# A nanobody against a Flavobacteriaceae DUF4625 domain

The target is a DUF4625 domain-containing protein from Flavobacteriaceae; the sequence used here may be one domain of it. The name marks a domain of unknown function.

Target sequence: MKKIASLSFALIGLLIISSCSDDDNMVADTTKPTIQIITPTDDQEIEPGSVLNFKADLKDNIGLASYKIEVHSAEDGHQHKAKQSEAEEFHYDFSAEVPSKSPEFTVEKPINVPEDVKEGHYHVGITVLDVNGNQNQQFIEVFIGDEHEH

The site is an exposed face built mainly from strands, with S66 to E70 on one stretch and T127 to Q137 on another, interrupted by a loop at V131 and N132. K32 and K101 lie in nearby loops. The surface is mostly polar, with lysines and amide side chains around a few greasy spots such as L129 and V131.

The binder is a nanobody, a single antibody domain that makes most of its contacts through three loops, CDR1 to CDR3. Residues are numbered sequentially along each chain.

Starting binder: QVQLQESGGGLVQAGGSLRLSCAASGRTFSLYDMGWFRQAPGKEREFVAAVLRIGGLTYYADSVKGRFTISRDNAKNTVFLQMNSLKPEDTAVYYCAGGEPFDNLVLRETYDYWGKGTQVTVSS

Structure prediction before any mutation:
């Protein structure tokens, strides 16, 4: 019984494990990648015309696939500091694949802040995908403007 | 409160190409990550591809990577699946799906809105 049953048992064992519905929702690892934004820091003040040095540490238990850096206004679109038709909000994005799908990757990206940027609060952050289709996102808030009294 | 409608399915010979479209109506399309799933007869519905709501991040199942391309046009509230180098194994009903940000893109449970599906049949 046991030669054929041993082959069938091994195959049945694998099939039984496969038949426990792991294939229907949780076969893939669902652990999200982790993000640590190093710079800028939350509530950092950034001068118009300067360079915003974005730096973040990314980690995953299996491997990282891609990421996207974003900067956009944190205002609700209400005319705050500028005239409605003259407001030019700063927007930035950048996407890339993680080399070799490494499970650890440090993102470093200098971002030029225009001299004529619309001053105000901005969200700075990053969205990350891992190789298993999990995503994570982290944003912080910074102020772009000359708040420093001269 | 989003309705999704697929189109572009059909019968094609192996090695051929098809372009699927998914039109969204209702709420603003730009609020959702969008994806394609497929279901062959007697099989579970499986992930094909996804595109995030903002920017160009995409994700593909290994079985279609390099052959299929997902894209979205937020101005037209439309997501596309360009399918090249089609194989008989690609035969399935293809479903468009939309979901909330920050969820796993592969899991069916992360998608709240589904189209009715469009049949793709690849003959050998």
């Amino acid at each position: 019984m046991k030669k054929i049953a041993s082959l069938s048992f091994a195959l049945i064992g694998l099939l039984i494990i496969s038949s426990c519905s792991d294939d229907d929702n949780m076969v893939a690892d669902t652990t999200k990648p982790t993000i640590q934004i190093i710079t800028p820091t939350d509530d950092q003040e950034i001068e118009p015309g300067s360079v915003l040095n974005f730096k973040a540490d990314l980690k995953d238990n299996i491997g990282l696939a891609s990421y996207k850096i974003e900067v956009h206004s944190a205002e609700d679109g209400h005319q705050h500091k500028a005239k409605q038709s003259e407001a030019e909000e700063f927007h930035y994005d950048f996407s890339a694949e993680v080399p070799s799908k490494s499970p650890e990757f440090t993102v470093e990206k200098p971002i030029n802040v225009p001299e004529d940027v619309k001053e105000g609060h901005y969200h700075v952050g990053i969205t990350v995908l891992d190789v298993n289709g999990n995503q994570n996102q982290q944003f912080i808030e910074v102020f772009i403007g000359d708040e420093h009294e001269h | 409160q989003v309705q999704l409608q697929e189109s572009g399915g059909g019968l094609v010979q192996a090695g051929g190409s098809l372009r699927l479209s998914c039109a969204a109506s209702g709420r603003t399309f730009s609020l959702y990550d969008m994806g394609w799933f497929r279901q062959a007869p007697g099989k579970e519905r499986e992930f094909v591809a996804a595109v995030l709501r903002i920017g160009g991040l995409t994700y593909y199942a290994d079985s279609v990577k390099g052959r299929f391309t997902i894209s979205r046009d937020n101005a037209k509230n439309t997501v596309f699946l360009q399918m090249n180098s089609l194989k008989p194994e690609d035969t399935a009903v293809y479903y468009c799906a939309g979901g909330e940000p920050f969820d796993n893109l592969v899991l069916r449970e992360t998608y709240d809105y589904w189209g009715k599906g469009t049949q793709v049949t690849v003959s050998s």

In the starting model, the binder's L57 and Y59 (CDR2) lie against the target's strands, D33 (CDR1) hydrogen-bonds to Q135, and F102 to L105 (CDR3) run along K32, L129 and the G133 to Q137 stretch. All structures and outcomes on this page are computed, not measured, so whether any candidate really binds is unknown. Each candidate is compared with the parent, the best design so far.

## 1. V106P

V106 sits in CDR3, just after the stretch that meets the target, and makes only slight contact with the target's N132 and G133. The replacement is proline.

V106P is predicted to leave the hold of the binder on the target much looser than the parent's, so the parent stays. The model finds no placement it can trust for this candidate, so there are no new contacts to read. A likely reason is that proline stiffens the backbone and cannot offer a backbone NH, which may disturb a loop whose shape matters.

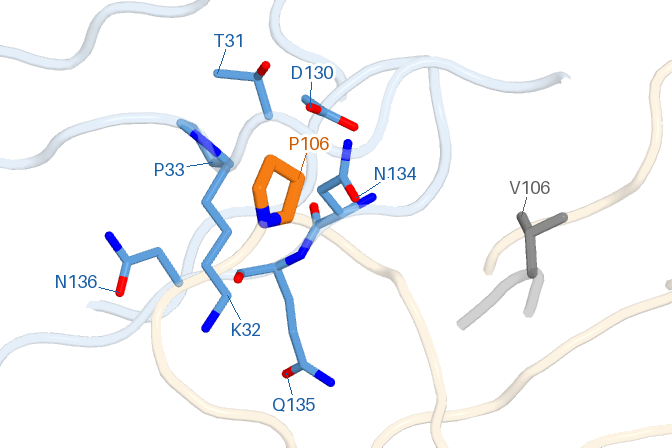
V106P laid onto the earlier design's pose, with the old side chain gray, the new one orange and target residues including K32, N134 and Q135 blue. In every panel, a dashed line is a polar contact in that particular model; the text goes by what most predictions agree on, which may be fewer bonds.

## 2. Y59A

Y59 is in CDR2. Its side chain hydrogen-bonds to the target's backbone at V131 and G133, and its ring rests on V131, N132 and G133. The replacement is alanine.

In this model, Y59A appears to leave the binder worse at binding the target, and the parent is kept. The new pose is too uncertain to give contacts for A59. Alanine has neither a ring nor a polar group, so the loss of both probably accounts for the result.

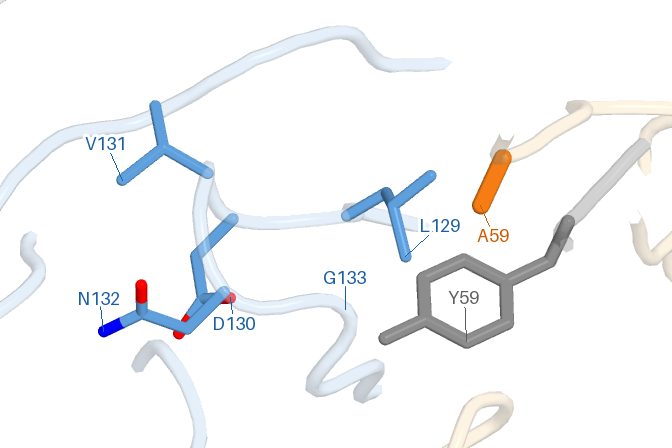
Close-up of Y59A, with target residues L129, D130, V131, N132 and G133.

## 3. F102D

F102 is in CDR3. Its backbone hydrogen-bonds to the target's K32, while its ring lies against Q137. The replacement is aspartate, which swaps a large aromatic group for a small charged one.

Here is the call for F102D: predicted binding is about flat, and the parent does not change. D102 keeps the backbone hydrogen bond to K32 but no longer rests on Q137. The surviving backbone contact may be why so large a change in side chain costs so little.

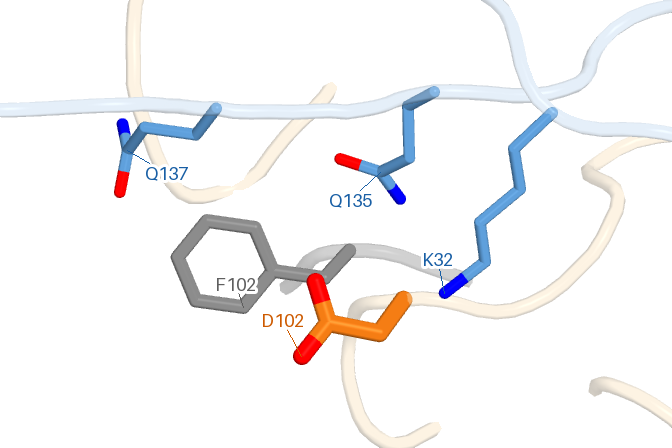
Close-up of F102D, with target residues K32, Q135 and Q137.

## 4. Y59H

This candidate returns to Y59, with its side-chain hydrogen bonds to the backbone of V131 and G133 and its packing over the same loop. The replacement is histidine, which is smaller than tyrosine but still a ring with polar atoms.

Y59H is predicted to leave the hold of the binder on the target about as it was, so the parent carries on. H59 still rests on the target's G133, though the modelled hydrogen bonds and the contacts with V131 and N132 are gone. Beside the alanine result, this suggests that an aromatic ring covers much of what the position needs.

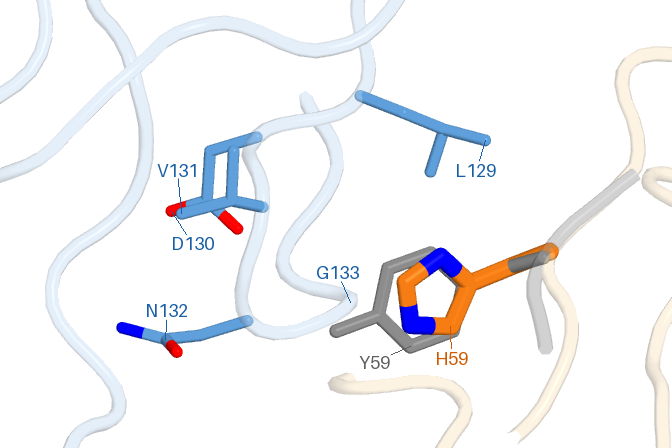
Close-up of Y59H, with target residues L129 through G133.

## 5. E109V

E109 is towards the end of CDR3 and has no steady contact with the target. The replacement is valine, which removes a negative charge and puts a greasy side chain in its place.

In this model, E109V appears to leave the binder far worse at binding the target, and the parent stays in place. No reliable pose emerges for V109. Since E109 does not touch the target in the parent, the contacts do not explain the drop; an indirect effect of the lost charge on the binder itself is possible, but is not shown.

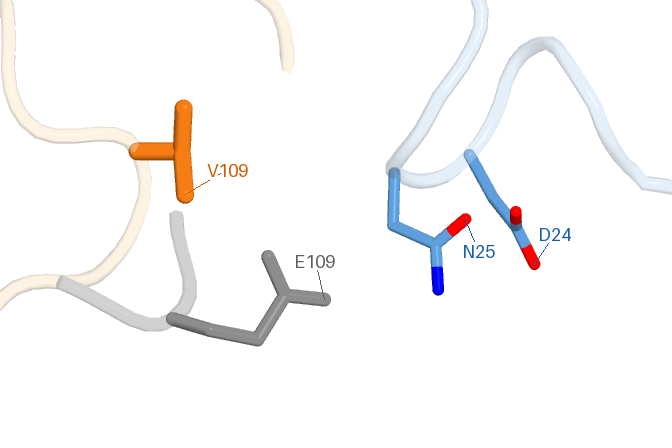
E109V laid onto the earlier design's pose, with target residues D24 and N25.

## 6. L105A

L105 is in CDR3. Its side chain rests on the target's L129, and its backbone pairs with the backbone of G133. The replacement is alanine, which keeps the nonpolar character but removes most of the bulk.

Here is the call for L105A: predicted binding is down, and the parent remains. The candidate's pose is not firm enough to say which contacts A105 keeps. The likely cost is the greasy contact with L129, which alanine is too short to fill as well.

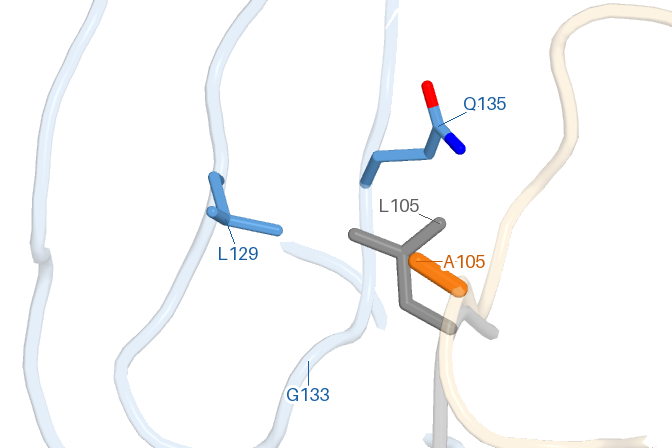
Close-up of L105A, with target residues L129, G133 and Q135.

## 7. I54S

I54 is near the tip of CDR2. The contact seen in the parent is a hydrogen bond from its backbone to the target's K68; its greasy side chain has no listed partner. The replacement is serine, small and polar.

I54S is predicted to leave the hold of the binder on the target much tighter than the parent's, so it is carried forward as the new parent. S54 keeps the backbone hydrogen bond to K68, while the binder as a whole shifts its pose. One reasonable inference is that a small polar side chain suits this polar, charged part of the target better than an exposed greasy one, though the shift means that other contacts may contribute.

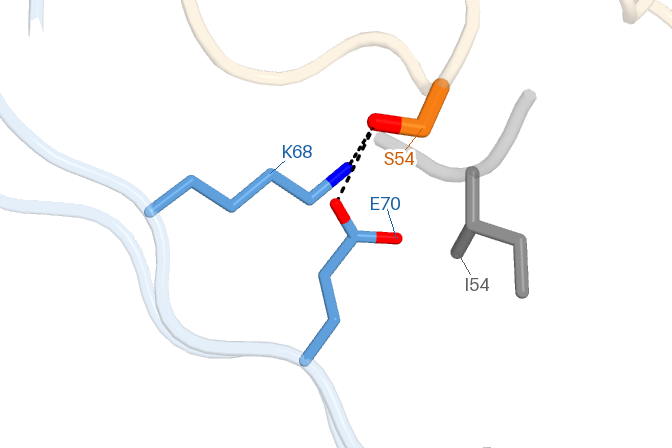
Close-up of I54S, with target residues K68 and E70.

## 8. L107I

L107, in CDR3, only grazes the target, at A28. The replacement is isoleucine, which has the same size and greasy character but a different branching.

In this model, L107I appears to leave the binder about as good at binding the target as before, and the I54S parent is kept. I107 makes a similarly slight contact, now with T30. So conservative a swap at the margin of the interface would be expected to matter little.

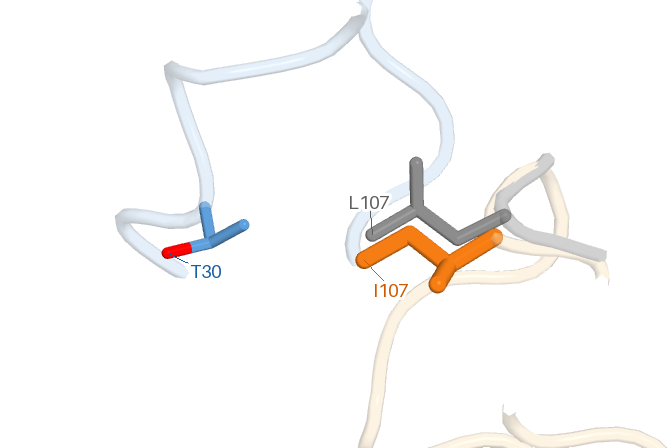
L107I, with the old binder laid onto the new pose and target residue T30 drawn.

## 9. T58I

T58 sits in CDR2 between L57 and Y59, and makes only a marginal contact with the target's L129. The replacement is isoleucine, which trades a hydroxyl for more greasy bulk.

Here is the call for T58I: predicted binding is down, so the parent holds. I58 makes the same marginal contact with L129, so the contacts do not explain the loss. The extra bulk may disturb the neighbouring CDR2 residues, but that is only a guess.

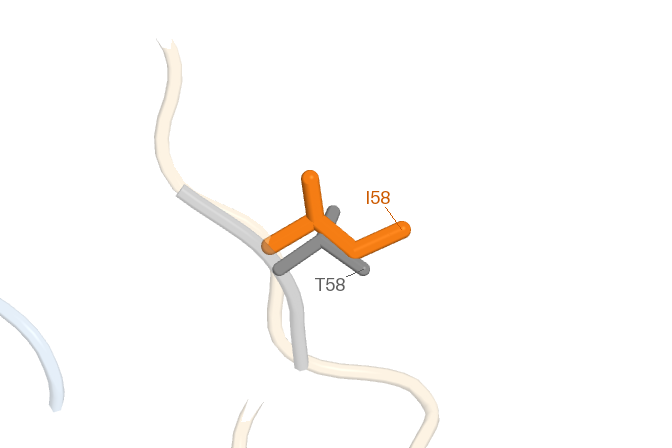
Close-up of T58I, where no target residue is close enough to be drawn.

## 10. D33N

D33 in CDR1 hydrogen-bonds to the target's Q135. The replacement is asparagine, nearly the same size but without the negative charge.

D33N is predicted to leave the hold of the binder on the target looser than the parent's, and the parent is unchanged. N33 comes near Q135 but no longer forms the hydrogen bond, and S54 loses its backbone bond to K68. There are gains elsewhere: the binder's D62 forms a salt bridge with K101, the backbone of P101 bonds to Q135, and N104 rests on G133. These do not appear to make up the difference, which suggests that the carboxylate suits this spot better than an amide.

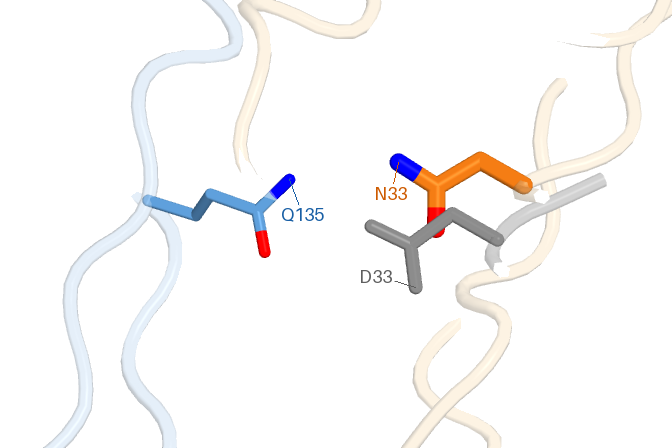
Close-up of D33N, with target residue Q135.

## 11. F102W

In the current parent, the backbone of F102 hydrogen-bonds to the target's Q135. The replacement is tryptophan, a larger aromatic.

In this model, F102W appears to leave the binder about level with the parent at binding the target, so nothing is carried forward. The backbone of W102 bonds to K32 instead, and its ring lies over Q135 and Q137. The broader ring finds more surface, but mostly against polar side chains, which may be why the added contact brings no clear gain.

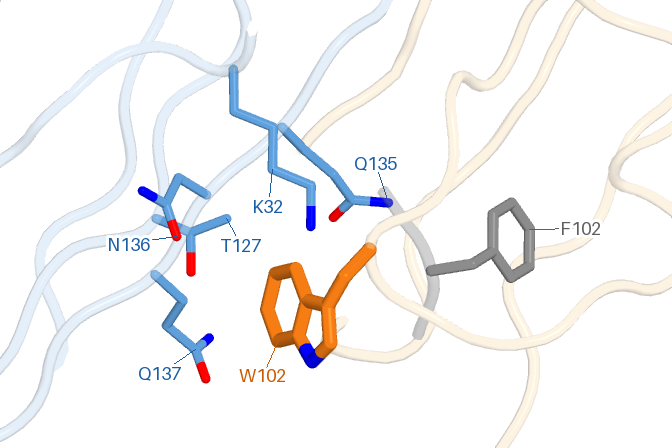
Close-up of F102W, with target residues K32, T127, Q135, N136 and Q137.

## 12. N104G

N104 is in CDR3 and forms a hydrogen bond with the target's N134. The replacement is glycine, which has no side chain.

Here is the call for N104G: predicted binding is sharply down, and the parent stays. The model cannot place this candidate with confidence. Glycine cannot supply the amide group that meets N134, and it also loosens the loop; either could contribute.

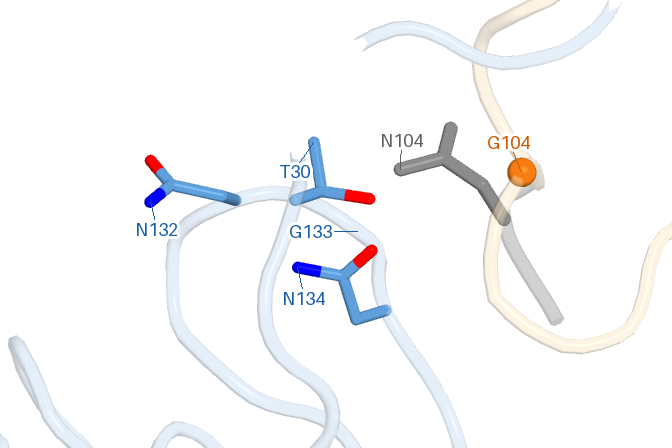
N104G laid onto the earlier design's pose, with target residues T30, N132, G133 and N134.

## 13. L52F

L52, in CDR2, rests its side chain on the target's Q135. The replacement is phenylalanine, still nonpolar but bulkier and flat.

L52F is predicted to leave the hold of the binder on the target much looser than the parent's, so the parent is retained. No dependable contacts can be read for F52. The larger ring probably does not fit the space that leucine occupies.

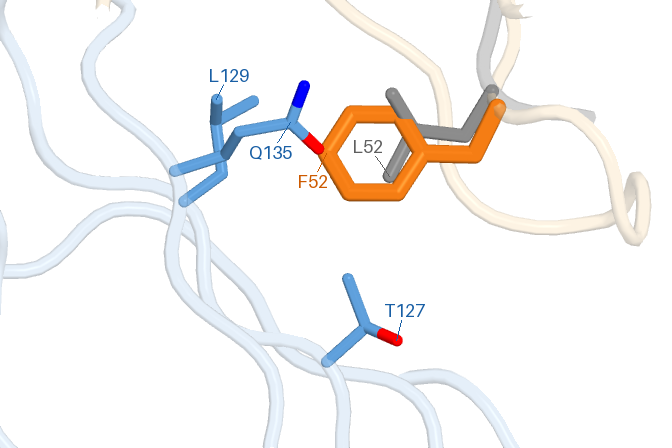
Close-up of L52F, with target residues T127, L129 and Q135.

## 14. L52N

The same leucine, resting on Q135, is replaced here by asparagine, which is close to leucine in size but polar.

In this model, L52N appears to leave the binder far worse at binding the target, and the parent remains. Again the pose is too uncertain to interpret. With size roughly kept, the loss of greasy character is the likelier problem, so the position seems to need both leucine's nonpolar surface and its modest bulk.

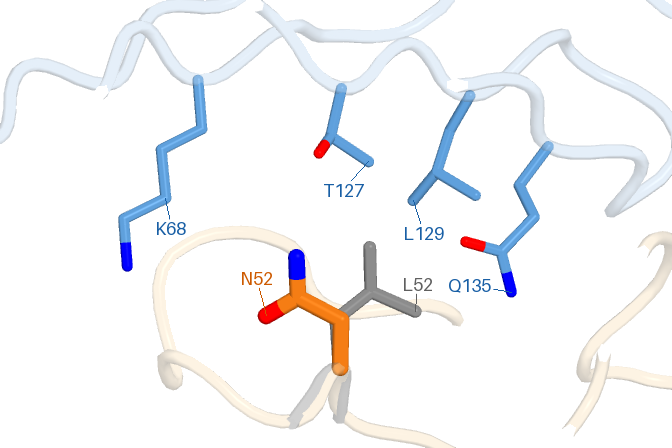
L52N laid onto the earlier design's pose, with target residues K68, T127, L129 and Q135.

## 15. P101K

P101 opens the part of CDR3 that meets the target, but has no steady target contact of its own. The replacement is lysine, which is long, flexible and positively charged.

Here is the call for P101K: predicted binding is up, and this candidate becomes the new parent, carrying I54S as well. K101 of the binder also has no steady contact with the target. The changes appear next door, where F102 now rests on N136 and N104 on G133. Releasing the stiff proline may let the loop settle better, but the contacts show this only indirectly.

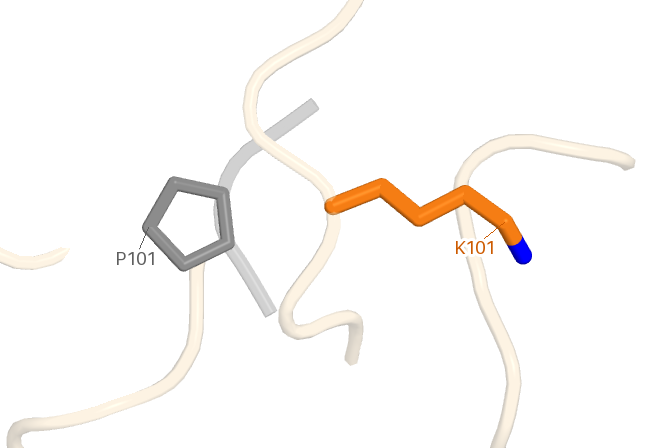
P101K, with the old binder laid onto the new pose and no target residue close enough to be drawn.

## 16. F102Y

In the new parent, the backbone of F102 hydrogen-bonds to the target's K32, and its ring rests on Q135, N136 and Q137. The replacement is tyrosine, which adds a hydroxyl to the same ring.

F102Y is predicted to leave the hold of the binder on the target about as it was, so the parent stands. Y102 keeps the backbone bond to K32 and the contacts with Q135 and Q137, but not the one with N136. With ring and backbone contact both largely preserved, little change is expected.

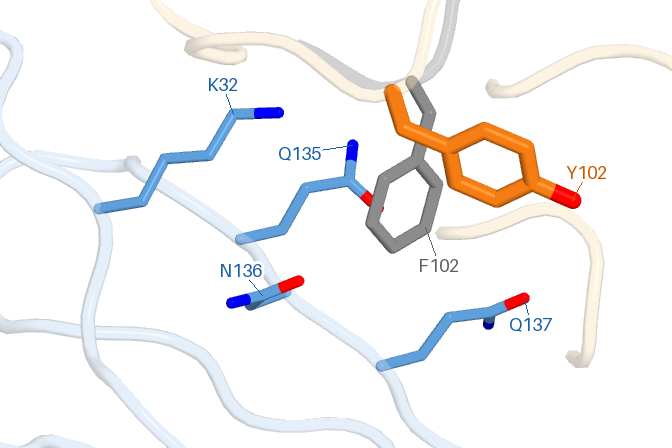
Close-up of F102Y, with target residues K32, Q135, N136 and Q137.

## The final design

The overall best is the candidate carrying I54S and P101K. It is predicted to bind far better than the starting design, with moderate confidence in the modelled interface.

Final binder: QVQLQESGGGLVQAGGSLRLSCAASGRTFSLYDMGWFRQAPGKEREFVAAVLRSGGLTYYADSVKGRFTISRDNAKNTVFLQMNSLKPEDTAVYYCAGGEKFDNLVLRETYDYWGKGTQVTVSS

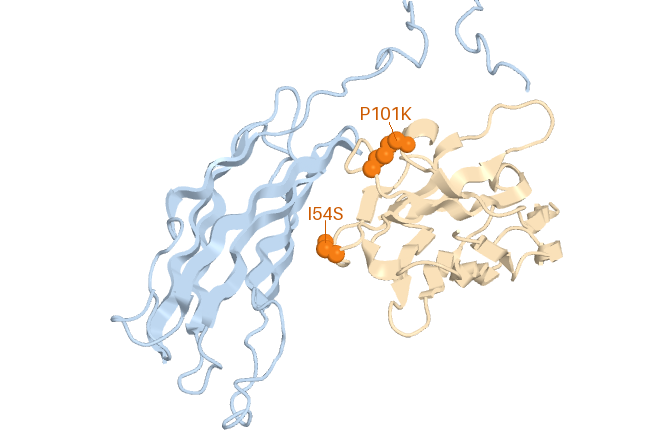
The whole final complex, with the target pale blue, the binder pale orange and the side chains that differ from the start shown as orange spheres.

## What this target wants from a binder

The predictions favor a binder that combines a few well-fitted greasy contacts with polar groups matched to the strand edge. In CDR2, L52 should stay leucine: neither a bulkier ring nor a polar side chain is tolerated in the model. L57, never varied, covers S66 to K68 and T127. Position 59 favors an aromatic ring with polar atoms; tyrosine and histidine come out level, while alanine loses ground. Position 54 favors small and polar over greasy, with its backbone meeting K68.

In CDR1, D33 is best left as an acid facing Q135. In CDR3, N104 reaches N132 and N134 through its side chain and should not become glycine, and L105 needs its bulk against L129. Position 102 is forgiving: aspartate, tryptophan and tyrosine all come out close to phenylalanine, so its backbone contact may matter more than its side chain.

Some positions matter without touching the target much. The predictions advise against proline at 106, valine at 109 and isoleucine at 58, and favor lysine over proline at 101, although the contacts leave the reasons open. One untested spot stands out: the binder's K65 sits near the target's K101, where two positive charges should repel, so a neutral or acidic residue there would be a reasonable next candidate.